Mutating a minibinder against a Clostridium thermarum thioredoxin family protein

Target, a thioredoxin family protein from Clostridium thermarum: MKEYKATVLNFGAAWCHDWYLQIEVLQAIERELRTPVKFLNVDVDNCPLLAIKYDIKELPTIVILHNEKIKKIITSTQKKEKIFDEIKKVL

Starting binder: GERMVSDPEVIELEDDGHTVLLFKVERDGREIAVELDIDEVTEAELRRRYPQAVDAYRRAKAAR

Here is the predicted structure of the unmutated complex.
């Protein structure tokens, strides 16, 4: 059984090119992390209830959760290292 | 169908009493989250599309 120390939600849509770029960045971060972090790429057109729950108003948006609470919201495309730093801060 | 790549989680959304199954599927080399409201899908449809999610669905329905 895997216990995750944090969850990263990557909200986007099929028509949002920047979302696909963030998917690739987050995959690279996931490969480099030593701590178990759950990554979810969420298409808001197919997952409206999650988008409502986190009050997603623009795409792409990354939400970082720790202990089921929002710790960071990133609403602009960022470099891998910046996103990585923000994830590490919640661990 | 799409291949499930994670165990389903049951999420209860308190606003309207929605219960959703949340899991990942592989789509075009990427892992994408799937949200299924247990009140908007039948067991037969779920068994056809995501058979590995049926046990979680049944448990969530039974807990209602």
């Amino acid at each position: 059984m895997k216990e995750y120390k944090a969850t990263v939600l990557n909200f986007g849509a099929a028509w949002c090119h920047d979302w696909y770029l963030q998917i690739e960045v987050l995959q690279a971060i996931e490969r480099e992390l030593r701590t178990p972090v759950k990554f979810l790429n969420v298409d808001v057109d197919n997952c409206p209830l999650l988008a409502i729950k986190y009050d997603i108003k623009e795409l792409p948006t990354i939400v970082i959760l720790h202990n089921e609470k929002i710790k960071k919201i990133i609403t602009s495309t960022q470099k891998k290292e910046k996103i990585f730093d923000e994830i590490k801060k919640v661990l | 169908g799409e291949r499930m790549v994670s165990d389903p989680e049951v999420i209860e959304l308190e606003d309207d009493g929605h219960t959703v199954l949340l899991f990942k599927v592989e789509r075009d080399g990427r892992e994408i989250a799937v949200e299924l409201d247990i009140d908007e899908v039948t067991e037969a449809e779920l068994r056809r599309r995501y058979p590995q999610a049926v046990d979680a669905y049944r448990r969530a329905k039974a807990a209602r």

The structures and outcomes described here were computed rather than measured, and remain unverified predictions.

The first mutant, E9M, was predicted to reduce affinity sharply. In the starting design, Glu9 on the binder's first strand formed a salt bridge with the target's Lys38. Methionine, which has no charge, lay against the target's Thr7 instead. The binder's Asp7 and Ile11 found new contacts, while its His18 and Ile32 lost theirs, suggesting that the charge pair had helped hold the binder in position.

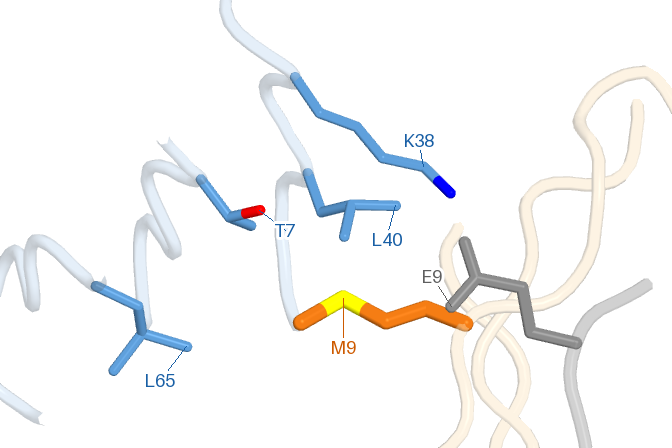
E9M near the target's Thr7, Lys38 and Leu40, with the old side chain in gray, the new one in orange and target residues in blue. Throughout, dashed lines are the polar contacts of just the one model drawn; the text counts only contacts that most of the models share.

With E9A, the binder was expected to grip the target far more loosely than the starting design did. No reliable bound arrangement emerged, so its contacts could not be read. Alanine and methionine differ greatly in size but both lack a charge, which pointed to the lost pairing with the target's Lys38 as the common cause. Glu9 stayed.

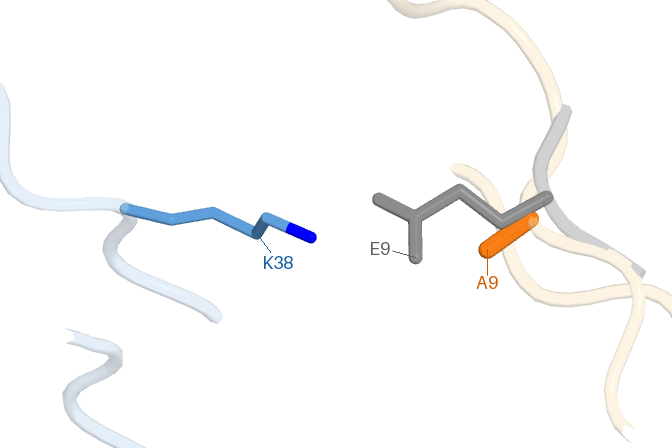
E9A, laid onto the earlier design's pose, beside the target's Lys38.

In the case of R30Y, predicted binding improved. Arg30, on the binder's third strand, had rested against Tyr20 and Ile23 of a target helix and formed a salt bridge with its Glu24. Tyrosine touched all of these residues and replaced the salt bridge with a hydrogen bond. Its ring probably covered the nonpolar patch better while its hydroxyl still offered the acid a partner. This mutant became the running best.

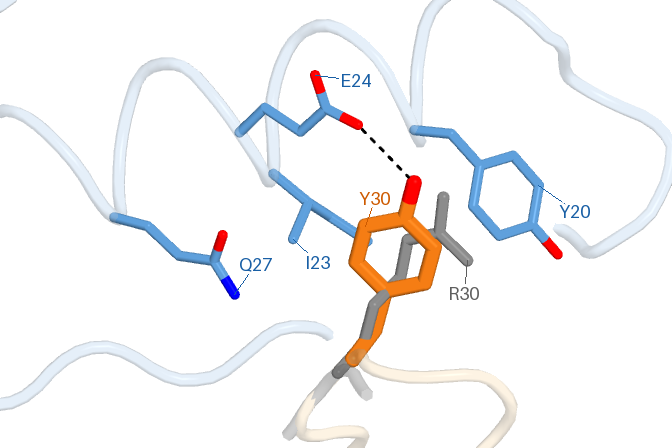
R30Y with the target's Tyr20, Ile23, Glu24 and Gln27.

Modelled binding was severely impaired in the A33E mutant. The binder's Ala33, also on the third strand, hydrogen-bonded backbone to backbone with the target's Asn41 and touched Val42. Glutamate kept that bond and pressed against the target's Leu40, Asn41 and Val42, while the binder's Lys24 lost touch with Leu40. A larger, charged group was probably costly to bury where the strands met.

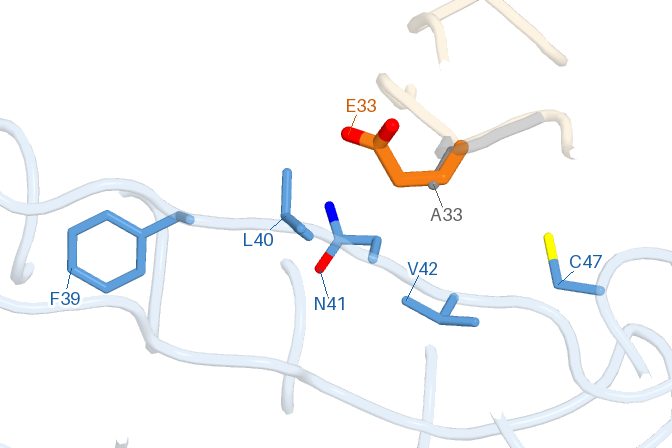
A33E beside the target's Leu40, Asn41 and Val42.

Introducing E26D left predicted binding about level with the running best. Neither glutamate nor the shorter aspartate made lasting contact with the target from this position on the binder's second strand, and the mutation was not kept.

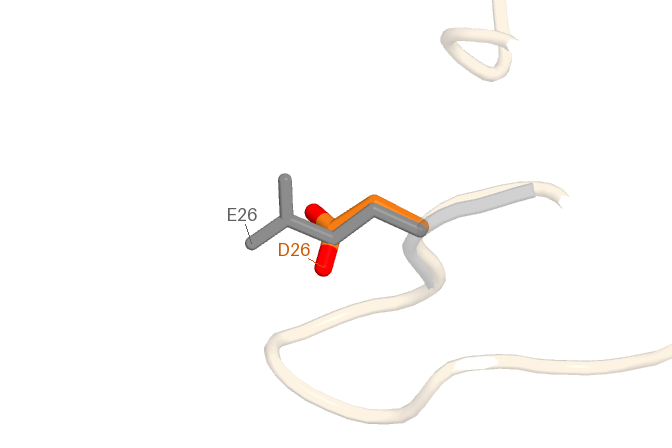
E26D, with no target residue near enough to be drawn.

R27F was an affinity-reducing mutation in the predictions. The binder's Arg27, on the second strand, had formed a salt bridge with the target's Asp43, whereas phenylalanine found no stable partner. An aromatic ring cannot supply the positive charge that suits an aspartate, which may explain the decline.

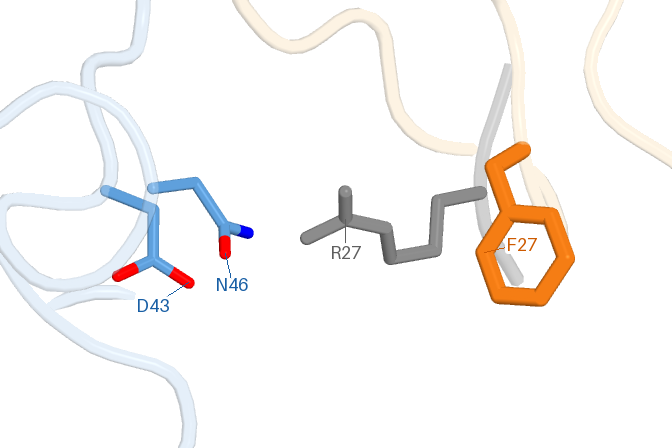
R27F near the target's Asp43 and Asn46.

Once A33R was made, the binder was predicted to hold the target much more loosely than the running best did, and it could not be placed with confidence. Both charges had now fared badly in place of the binder's Ala33. The likely lesson was that the space by the target's Asn41 and Val42 had little room for a long, charged side chain of either sign.

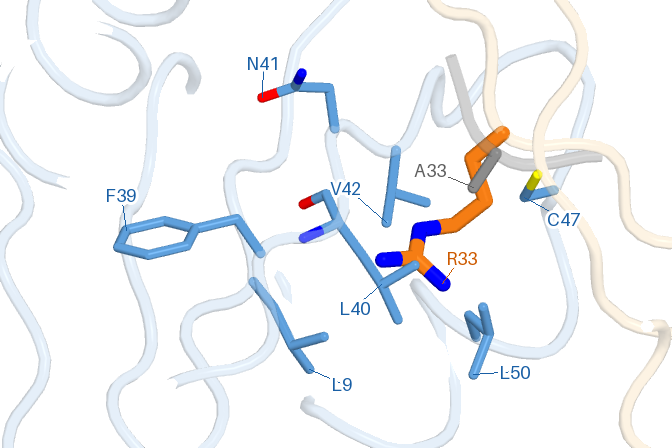
A33R, laid onto the earlier design's pose, among the target's Leu40, Asn41, Val42 and Leu50.

As for D37P, computed binding was essentially unaffected. The binder's Asp37, on the third strand, only grazed the target's Leu49, and proline did the same. Even a residue that restricts the backbone was tolerated at this marginal contact, but it offered no advantage and was dropped.

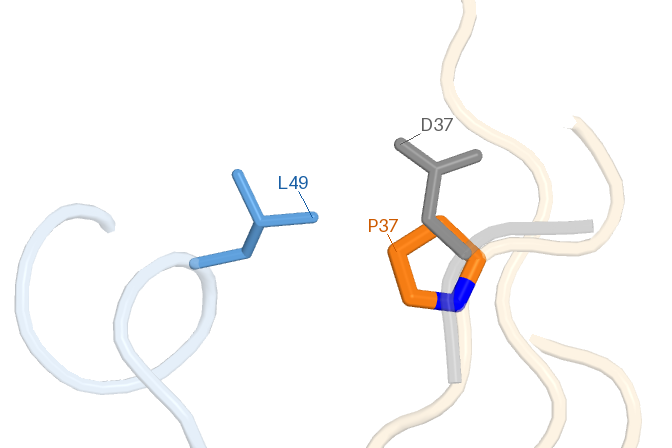
D37P next to the target's Leu49.

Predicted binding was about unchanged in the E26N mutant. Like the glutamate it replaced, asparagine had no persistent contact with the target. Neither shortening this binder side chain nor removing its charge had mattered much, so Glu26 remained.

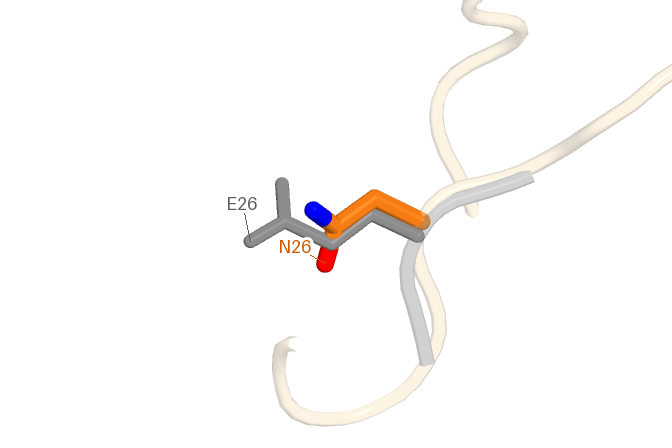
E26N, with no target residue within drawing range.

E35M brought looser binding in the model. Glu35, on the binder's third strand, lay against the target's Cys47 and Leu49 and hydrogen-bonded to the backbone of Leu49 and Leu50. A carboxylate is well suited to the exposed amide groups near the start of a helix. Methionine touched Cys47 and Leu50 but lost those bonds, probably the main cost. Other contacts shifted too: the binder's Leu22 moved from the target's Leu50 to Leu40, its Asp15 paired with the target's Lys53, and its Glu14 approached the like-charged Glu68 of the target.

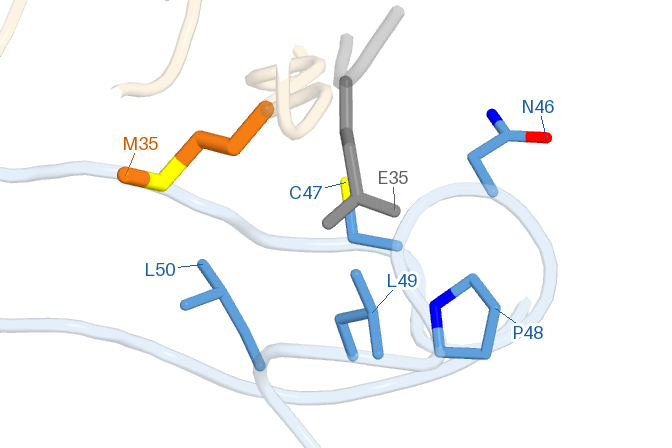
E35M with the target's Cys47, Pro48, Leu49 and Leu50.

The K24M mutation was predicted to lower affinity. Lys24, on the binder's second strand, had hydrogen-bonded to the backbone of the target's Phe39 and leaned on Leu40. Methionine preserved only the Leu40 contact, and the salt bridge from the binder's Arg27 to the target's Asp43 also disappeared. This mutant alone could not show whether either loss was responsible.

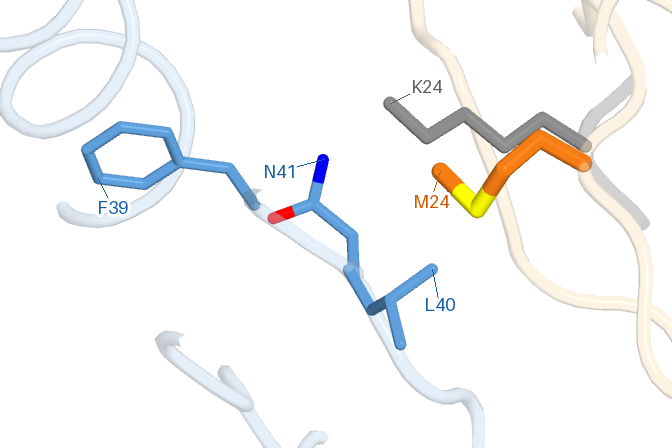
K24M alongside the target's Phe39, Leu40 and Asn41.

With V20I in place, the binder was expected to grip the target more tightly than the running best did. Val20, on the binder's second strand, had scarcely reached the target's Leu49. Isoleucine settled against Leu50, and the binder's Asp37 drew closer to Leu49. The extra carbon probably filled space beside these leucines while preserving the branched shape that favors a strand. The gain came even though the binder's Arg27 lost its salt bridge, and V20I joined R30Y in the running best.

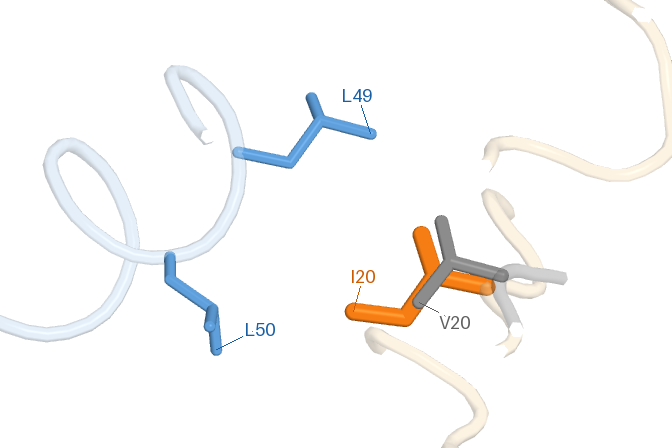
V20I beside the target's Leu49 and Leu50.

When it came to E31L, predicted binding suffered badly. The binder's Glu31, on the third strand, hydrogen-bonded through its backbone to the target's Asn41, and leucine did likewise. The binder's Arg27 even regained its salt bridge with the target's Asp43. The contacts did not explain this result, and Glu31 was retained.

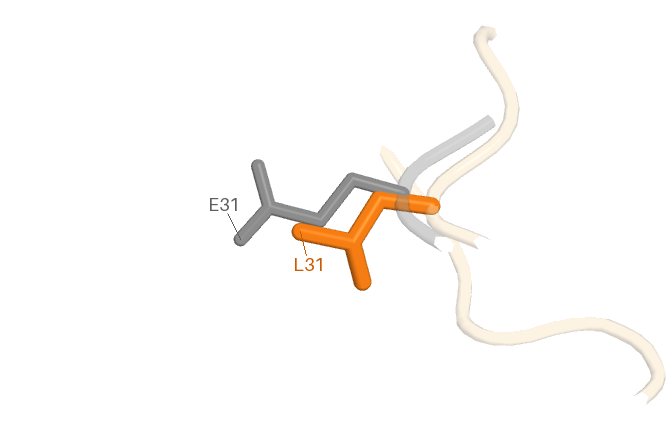
E31L, with no target residue close enough to appear.

Computed binding was improved in the D16L mutant. Asp16, in the loop between the binder's first and second strands, had just brushed the target's Ile52. Leucine nestled against Leu49, Ile52 and Lys53 on the target helix. It probably gained by covering nonpolar surface that an aspartate suited poorly, since even lysine offers a hydrocarbon stem. D16L was carried forward with R30Y and V20I as the new running best.

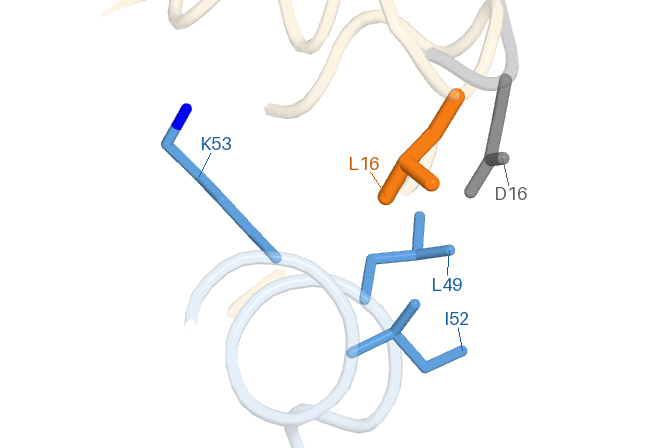
D16L with the target's Leu49, Ile52 and Lys53.

On introducing K24D, predicted binding held roughly steady. The binder's new aspartate lost the hydrogen bond to the target's Phe39 and hardly reached Leu40, while the binder's Arg27 paired with the target's Asp43 again. The Phe39 bond was therefore apparently dispensable, at least in this background. The restored salt bridge may have compensated, or the site may simply prefer polar residues to methionine. Lys24 stayed.

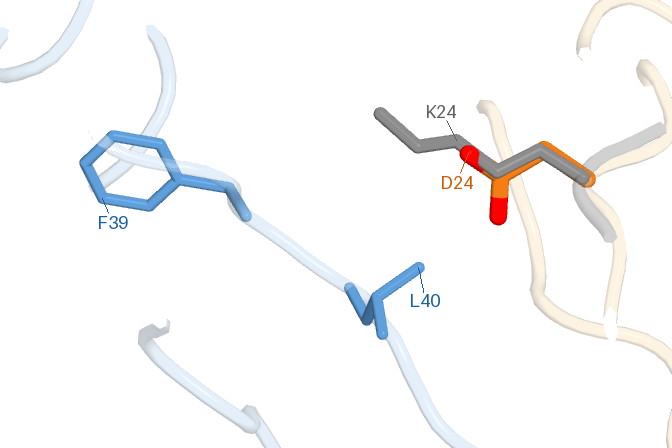
K24D near the target's Phe39 and Leu40.

E35W was modelled as a strongly affinity-reducing mutation. Tryptophan touched the target's Leu40, Cys47 and Leu50 but lacked the glutamate's hydrogen bonds to the helix backbone. Although the binder's Ala33 reached Leu40, its Leu13, Leu16 and Ile20 lost contact with the target's Leu49, Ile52 and Leu50, respectively. The bulky ring seemed to add a second penalty by prying the neighboring nonpolar surfaces apart.

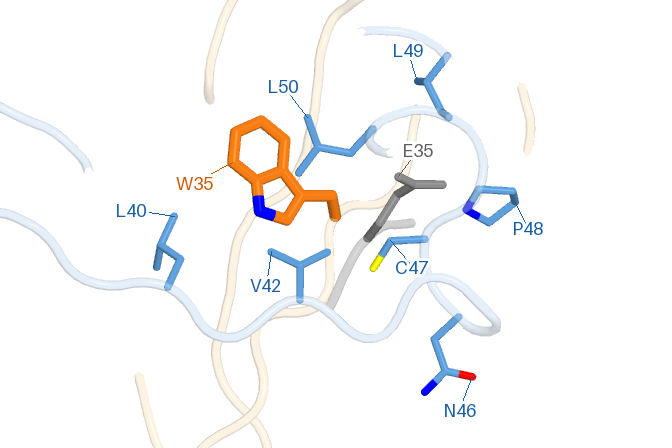
E35W among the target's Leu40, Cys47, Leu49 and Leu50.

After D37A, the binder was predicted to hold the target about as tightly as the running best did. Its Asp37 had been resting against the target's Leu49, which alanine only skimmed. As with proline, the result suggested that this contact contributed little, and the mutation was not adopted.

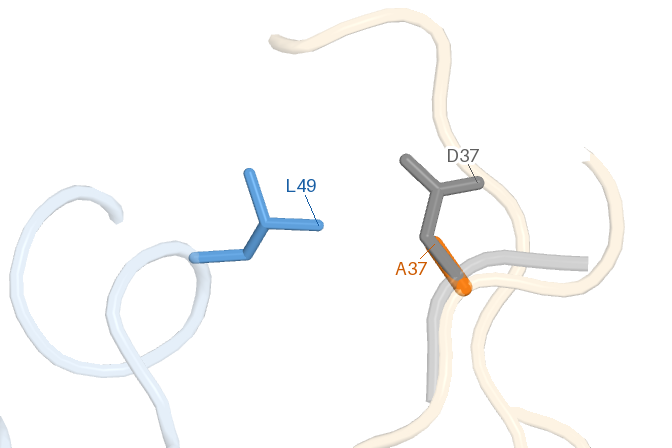
D37A beside the target's Leu49.

With E35S, predicted binding suffered. Serine still touched the target's Cys47 but made no hydrogen bonds to the backbone of Leu49 or Leu50. The binder's Leu22 also parted from Leu50, though its Arg27 recovered the salt bridge to the target's Asp43. Small polar, flexible nonpolar and large aromatic replacements had all lost the backbone bonds and fared worse, implying that the site needed glutamate's reach and hydrogen-bonding ability.

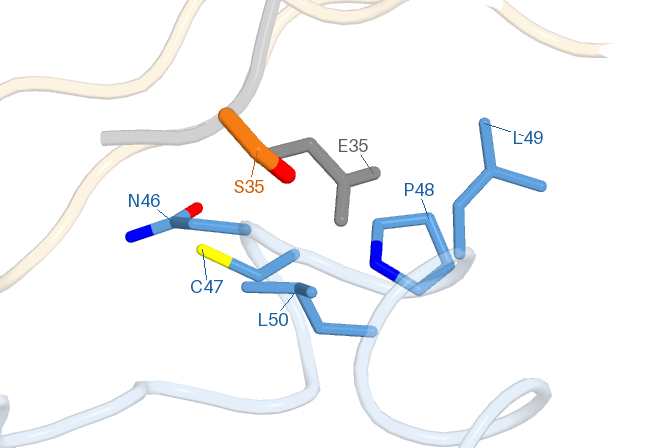
E35S with the target's Cys47, Pro48, Leu49 and Leu50.

The best design overall carried D16L, V20I and R30Y. It was predicted to bind far better than the starting design, with a confidently modelled interface.

Final binder: GERMVSDPEVIELEDLGHTILLFKVERDGYEIAVELDIDEVTEAELRRRYPQAVDAYRRAKAAR

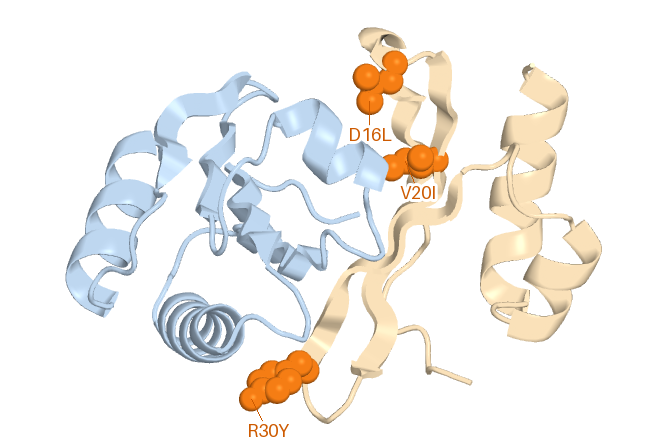
The whole final complex, with the target in pale blue, the binder in pale orange and the side chains changed by D16L, V20I and R30Y as orange spheres.

Against this target, the predictions favored nonpolar cover for the helix bearing Leu49, Leu50, Ile52 and Lys53. The binder's Leu16 and Ile20 improved that cover, alongside the untested Leu13, His18 and Leu22. At the target's other contacted helix, they favored a tyrosine at binder position 30, with a ring for Tyr20 and Ile23 and a hydrogen bond for Glu24, while the binder's Ile32 lay against the target's Trp19.

They also favored keeping the polar anchors: the binder's Glu9 for the target's Lys38, and its Glu35 for the backbone of Leu49 and Leu50. Where the binder's third strand paired with the target's Asn41, small Ala33 was preferred, and Glu31 was better than leucine for reasons that remained unclear. Binder positions 26 and 37 tolerated the substitutions tried. The mutations to avoid were uncharged replacements at 9 and 35, long charged side chains at 33, and the hydrophobic swaps tried at 24, 27 and 31. Added nonpolar surface helped predicted binding where it met a nonpolar patch on the target without sacrificing a polar anchor.